# Substitutions in a nanobody against Helicobacter alpha-1,2-fucosyltransferase

The target was an alpha-1,2-fucosyltransferase from Helicobacter, in a sequence that may represent just one domain of the enzyme. The binding site combined aromatic side chains on a helix with hydrophobic and polar residues in nearby loops.

Target sequence: MLNSKESTFLHIRRGDYLEGNWELGITYYRRALKELLKRVENPSIFVFCVDKDFARSFDIGYPVKIVQSDYSLHYEDMILMMHCKNAIIANSTYSWWAAYLNSNPHKLIIAPSPWIHSIQGSDNIIPESWIKVRSQK

Starting nanobody: ELQLVESGGGLVQAGGSLTVSCAASGFTLRFSMMHWSRQAPGKERELVATIIDERFYAYADTVKGRFTISRDNAKNTLYLQMNSLKPEDTAMYYCARNSEDADEALYWGQGTQVTVSG

Residues are numbered sequentially along each chain, not by an antibody scheme. All structures and binding changes came from computational prediction rather than laboratory measurement.

In the starting design, the binder's CDR2 residues Thr50, Ile52 and Phe56 gathered around target Ile125, with the latter two also reaching the helix that carries target Trp96, Trp97 and Tyr100. In CDR1, Phe31 lay against target Trp97, and Met33 against target Thr93 and Trp115. Framework Leu47 covered target Ile116 and Ile119, while CDR3 touched target Tyr17 and Val50.

## A105L

The CDR3 substitution A105L was predicted to strengthen binding. Alanine had made no stable contact, whereas the longer leucine reached target Trp22, whose indole ring offers a good surface for an aliphatic side chain. Binder Asp103 also gained a salt bridge to target Arg13, so the benefit may have been partly indirect. A105L was carried forward.

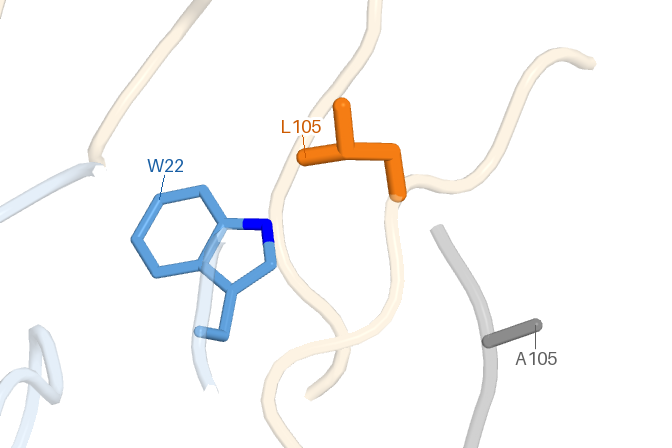
A105L beside target Trp22, with the old side chain in gray, the new one in orange and the target in blue. Each close-up shows one of several predicted models, with close polar atoms joined by dashes; the description keeps to bonds found in a majority of the models.

## F56R

With F56R in CDR2, the variant greatly underperformed the best design so far in silico. Phe56 had nestled among target Trp96, Tyr100, Ile125 and Pro127, and the arginine variant could not be placed reliably. A charged group was probably a poor replacement for a ring in such nonpolar surroundings. Phe56 stayed.

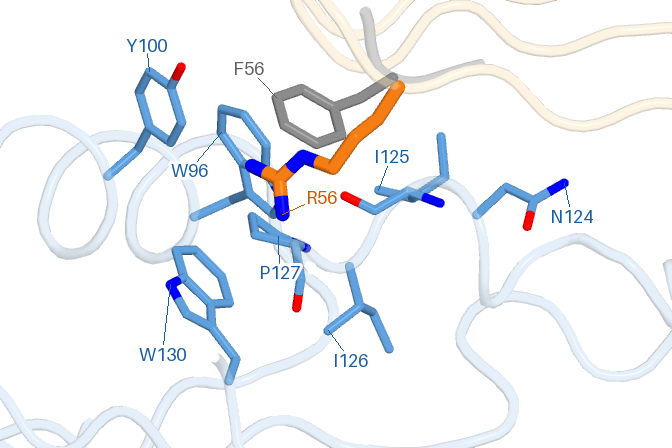
F56R overlaid on the earlier pose, among target Trp96, Tyr100, Ile125 and Pro127.

## R30F/F56T

Pairing R30F in CDR1 with F56T in CDR2 was predicted to weaken binding severely. Arg30 had only grazed target Trp97, while Phe56 had been well embedded in the interface. No dependable complex emerged. Threonine may have been too small to replace the ring, although neither substitution was tested alone. Both were dropped.

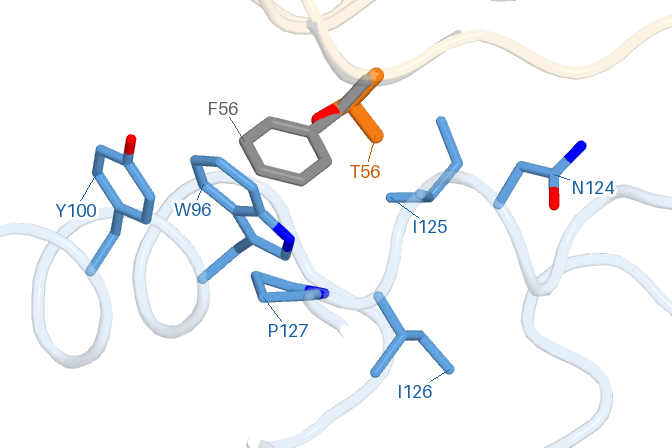
F56T superimposed on the earlier pose, near target Trp96, Tyr100, Ile125 and Pro127.

## I52L

I52L, in CDR2, was predicted to diminish binding sharply and was not kept. Isoleucine had fitted against target Thr93, Trp96, Trp97 and Ile125; with leucine, the binder's position became uncertain. The two side chains share size and hydrophobicity, so branching may have mattered in this particular design, but the contacts did not explain so large a loss.

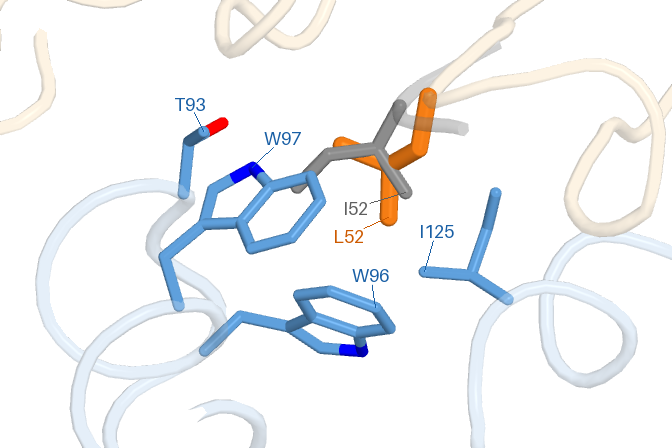
I52L with target Thr93, Trp96, Trp97 and Ile125.

## T50K/E104W

The variant combining T50K in CDR2 with E104W in CDR3 underperformed by a wide margin in silico. Thr50 had rested on target Ile116 and Ile125, whereas Glu104 had no regular partner. The variant lacked a credible binding mode and was set aside. A long, charged lysine beside two isoleucines was a plausible cause, though the bulky tryptophan could have contributed.

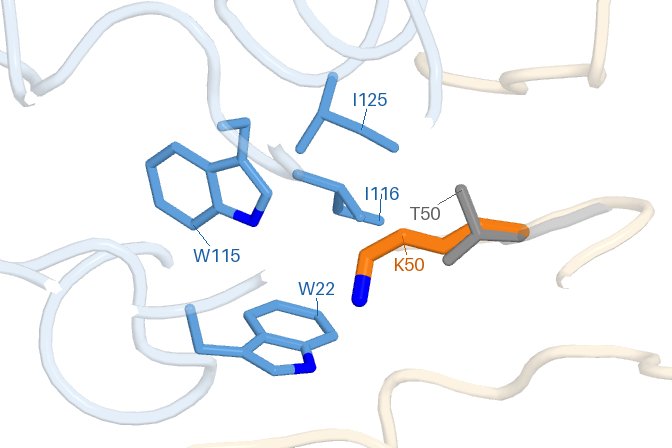
T50K overlaid on the earlier pose, with target Trp22, Trp115, Ile116 and Ile125.

## D103L

In CDR3, D103L was predicted to weaken binding greatly. Asp103 had contacted target Arg13, Leu18 and Trp22, forming a salt bridge with the arginine. Leucine cannot pair with a positive charge, which may be part of why no trustworthy arrangement was found. The aspartate was retained.

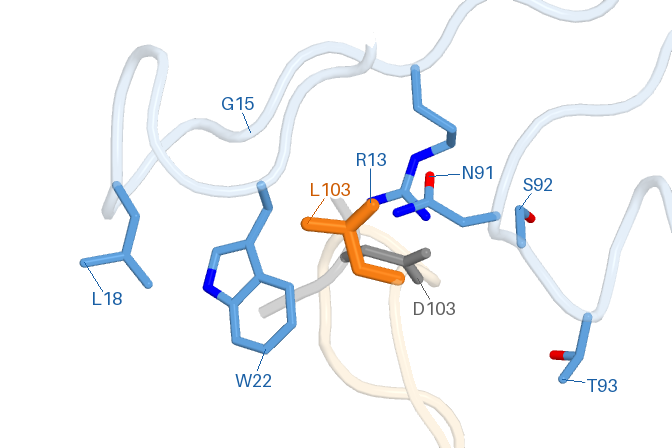
D103L near target Arg13, Leu18 and Trp22.

## M33I

The CDR1 variant M33I heavily underperformed the best design so far in silico. Met33 had lain against target Thr93 and Trp115, and its replacement left the complex poorly defined. A flexible, unbranched methionine could presumably reach where the shorter, beta-branched isoleucine could not. Met33 remained.

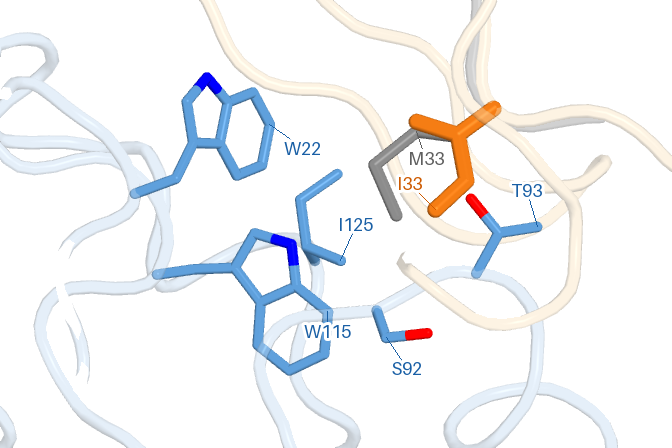
M33I superimposed on the earlier pose, near target Trp22, Thr93 and Trp115.

## L29F

L29F, also in CDR1, was predicted to boost binding. Neither leucine nor phenylalanine touched the target consistently, so direct contacts did not account for the gain. The larger ring might have supported the loop from within the nanobody. L29F joined A105L in the best design so far.

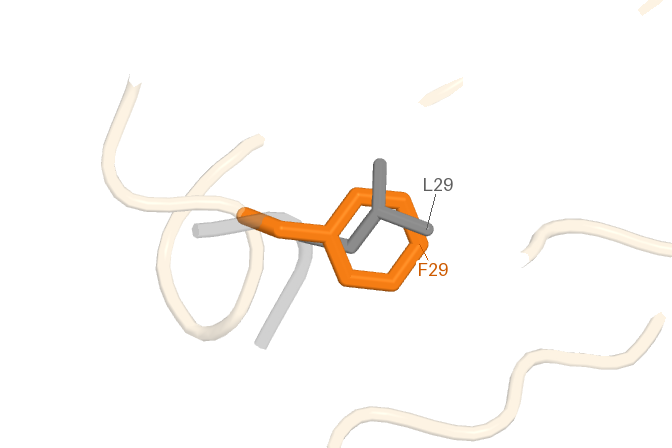
L29F, with no target residue close enough to be drawn.

## D53T/L106D

A variant with D53T in CDR2 and L106D in CDR3 outperformed the best design so far in silico. Asp53 had touched only target Trp97, while Thr53 lay against both Trp96 and Trp97. Binder position 106 had no lasting contact before or after. Elsewhere, binder Ile52 lost contact with target Thr93, and binder Arg55 lost its hydrogen bond to target Tyr100.

An uncharged side chain with a methyl group plausibly suited the tryptophans better than a carboxylate, but the gain could not be assigned to either substitution. Both were carried forward.

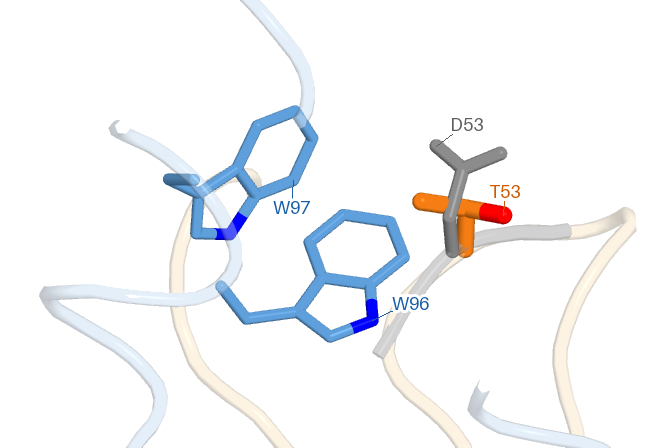
D53T beside target Trp96 and Trp97.

## H35M

H35M, at the end of CDR1, was predicted to diminish binding substantially and was discarded. Methionine touched target Trp22 as histidine had, but the binder shifted. Its Trp108 gained contact with target Leu18, while its Thr50 left target Ile125 and its Thr53 left target Trp96. The flat, polar histidine ring may have helped hold an orientation that kept CDR2 seated.

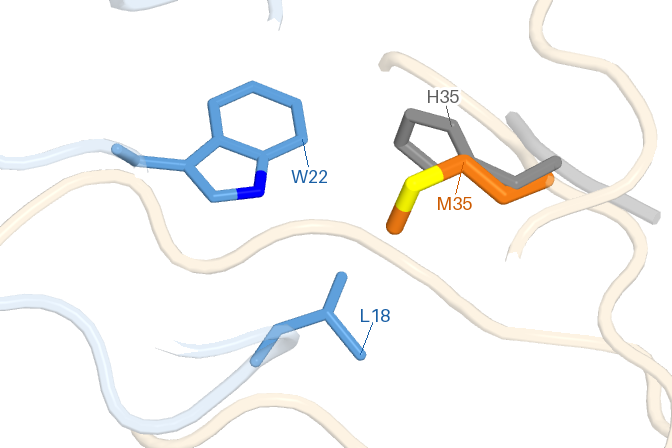
H35M with target Leu18 and Trp22.

## T50R

On its own, T50R in CDR2 was predicted to weaken binding markedly. Threonine had contacted both target Ile116 and Ile125, but arginine kept only Ile116 and the nanobody moved on the target. This nonpolar spot seemed to have little room for a long, charged side chain, in line with the earlier lysine variant. Thr50 was kept.

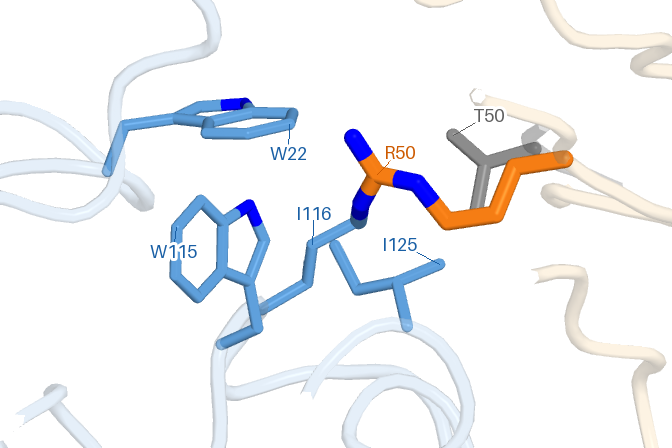
T50R among target Trp22, Trp115, Ile116 and Ile125.

## I52K

The CDR2 variant I52K underperformed drastically in silico and went no further. Ile52 had sat against target Trp96, Trp97 and Ile125, and no convincing placement was obtained with lysine. Burying an ammonium group there would probably cost it its water without supplying a countercharge.

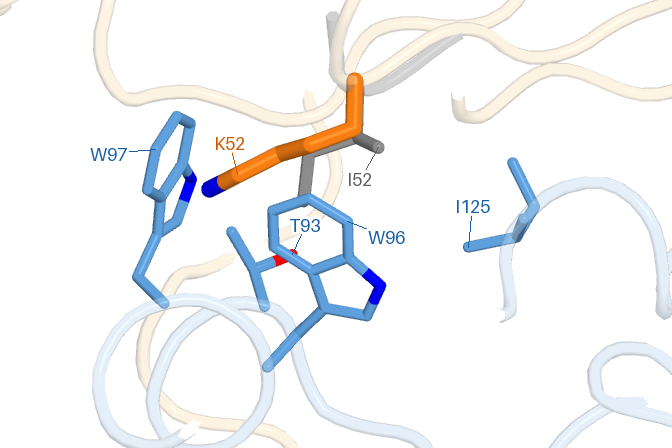
I52K overlaid on the earlier pose, with target Thr93, Trp96, Trp97 and Ile125.

## R55Y

R55Y in CDR2 was predicted to diminish binding. By this stage Arg55 only brushed target Tyr100, and tyrosine made no persistent contact at all. So small a difference did not clearly explain the loss, although arginine's reach or charge may have been useful at the rim. Arg55 stayed.

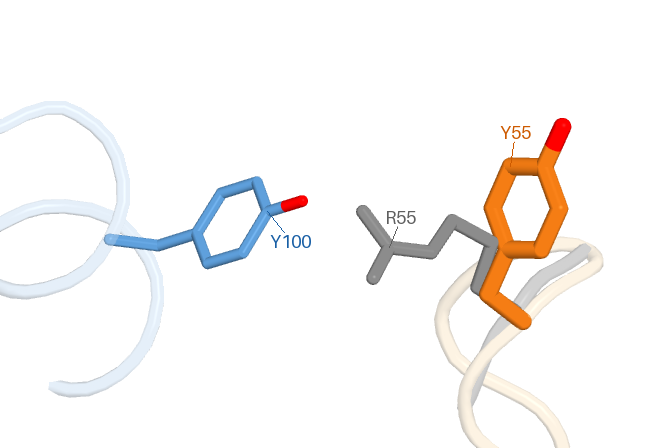
R55Y near target Tyr100.

## Y59L

Predicted binding was essentially unchanged by Y59L in CDR2. Tyrosine and leucine each made only glancing contact with target Ile119, suggesting that the ring and its hydroxyl added little to the interface. The substitution was not adopted.

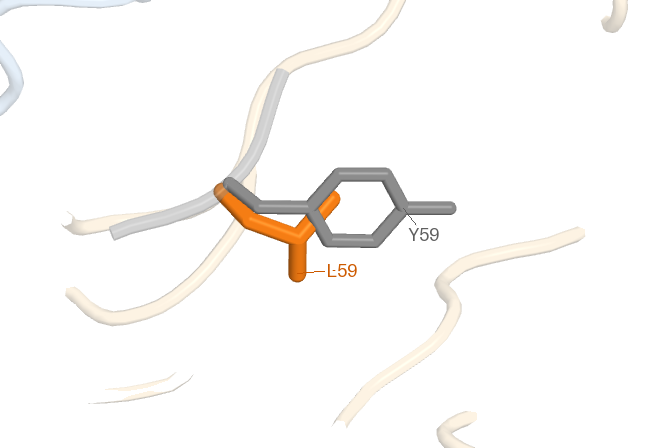
Y59L, with no target residue near enough to appear.

## D103F

With D103F in CDR3, the variant underperformed the best design so far in silico. Asp103 had rested against target Arg13, though no longer in a defined salt bridge, and phenylalanine instead met target Arg14 and Val50. Those contacts apparently did not make up for removing an acidic group from beside the arginines. As with D103L, the aspartate was retained.

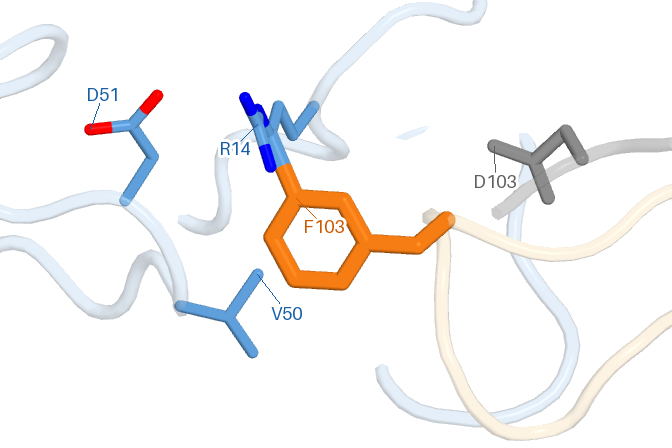
D103F with the old binder overlaid on the new pose, near target Arg14, Val50 and Asp51.

## I52L/E104D

Together, I52L in CDR2 and E104D in CDR3 roughly matched the best design so far in silico. Leu52 kept target Trp96 and Trp97 but lost Ile125, and Asp104 skimmed target Tyr17 as glutamate had. Binder Tyr57 gained a backbone hydrogen bond to target Asn124, while binder Thr50 and Thr53 lost target Ile125 and Trp96, respectively.

Leucine was thus tolerated here despite its earlier large penalty. Either E104D or the substitutions adopted in between could have made the difference. The pair was not carried forward.

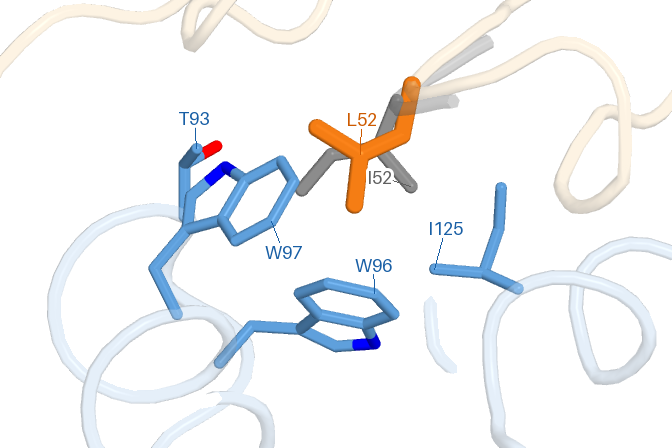
I52L among target Thr93, Trp96, Trp97 and Ile125.

## Y57K/L105I

Combining Y57K in CDR2 with L105I in CDR3 left predicted binding about the same. Lysine, like tyrosine, sat at the fringe of target Asn124 and Ile125, and isoleucine preserved the contact with target Trp22. Binder Thr53 lost its contact with target Trp96. Either aliphatic side chain appeared adequate at position 105, and neither substitution was kept.

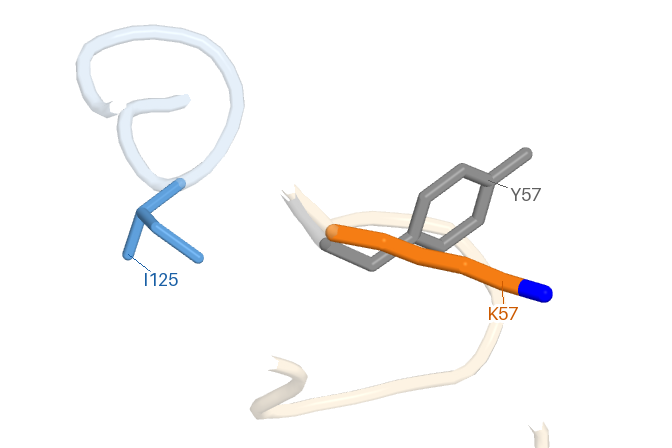
Y57K beside target Ile125.

## M33I/F56Y

M33I in CDR1 with F56Y in CDR2 was predicted to weaken binding profoundly. Met33 had contacted target Thr93 and Trp115, and Phe56 target Trp96, Tyr100, Ile125 and Pro127, but the variant's contacts could not be established with confidence. M33I had already been very costly alone, so the effect of tyrosine's added hydroxyl remained unknown. Both were rejected.

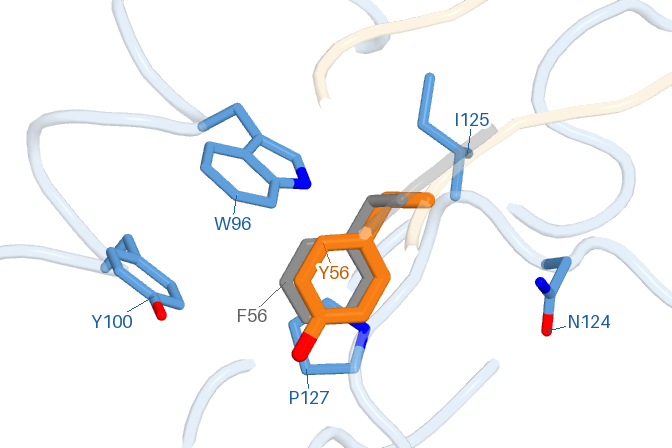
F56Y with target Trp96, Tyr100, Ile125 and Pro127.

## The final design: L29F/D53T/A105L/L106D

The best design overall carried L29F/D53T/A105L/L106D and far outperformed the starting nanobody in silico. Its interface was predicted with moderate confidence.

Final sequence: ELQLVESGGGLVQAGGSLTVSCAASGFTFRFSMMHWSRQAPGKERELVATIITERFYAYADTVKGRFTISRDNAKNTLYLQMNSLKPEDTAMYYCARNSEDADELDYWGQGTQVTVSG

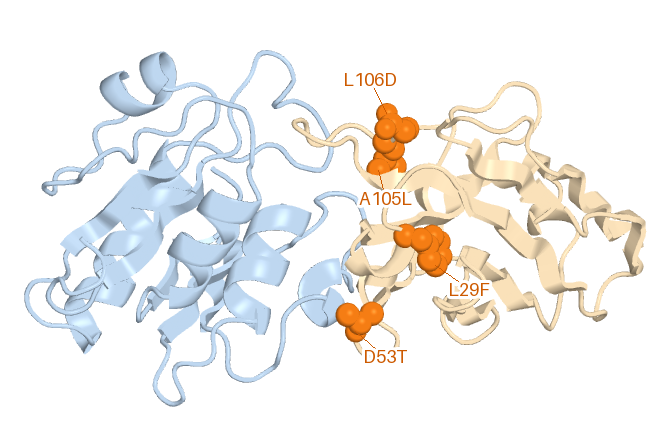
The final complex, with the target in pale blue, the binder in pale orange and side chains that differ from the start as orange spheres.

## What the predictions favored

The predictions favored a closely fitted, largely nonpolar binder surface over target Trp96, Trp97, Tyr100 and Ile125. At its center were a phenylalanine ring at binder position 56, an aliphatic side chain at 52 and a compact threonine at 50. Isoleucine was the safer choice at 52, since leucine's outcome depended on the rest of the design. In CDR1, flexible Met33 was preferred against target Thr93 and Trp115, and His35 against target Trp22. Binder Phe31, with its backbone hydrogen bond to target Trp97, and framework Leu47 also belonged to the interface but were never varied.

In CDR3, the favored residues were an aspartate at 103 near target Arg13 and a leucine-sized hydrophobe at 105 against target Trp22. Binder Phe29 and the Thr53/Asp106 pair were also worth keeping, although only Thr53 among them steadily touched the target. Peripheral binder positions 57 and 59 appeared more open to change, whereas Arg55 was preferred to tyrosine.

The predictions argued against long, positively charged side chains at binder positions 50, 52 and 56, hydrophobic replacements at 103, isoleucine at 33 and methionine at 35. At the center of this site, hydrophobicity alone was not enough, and side-chain shape appeared to matter as well.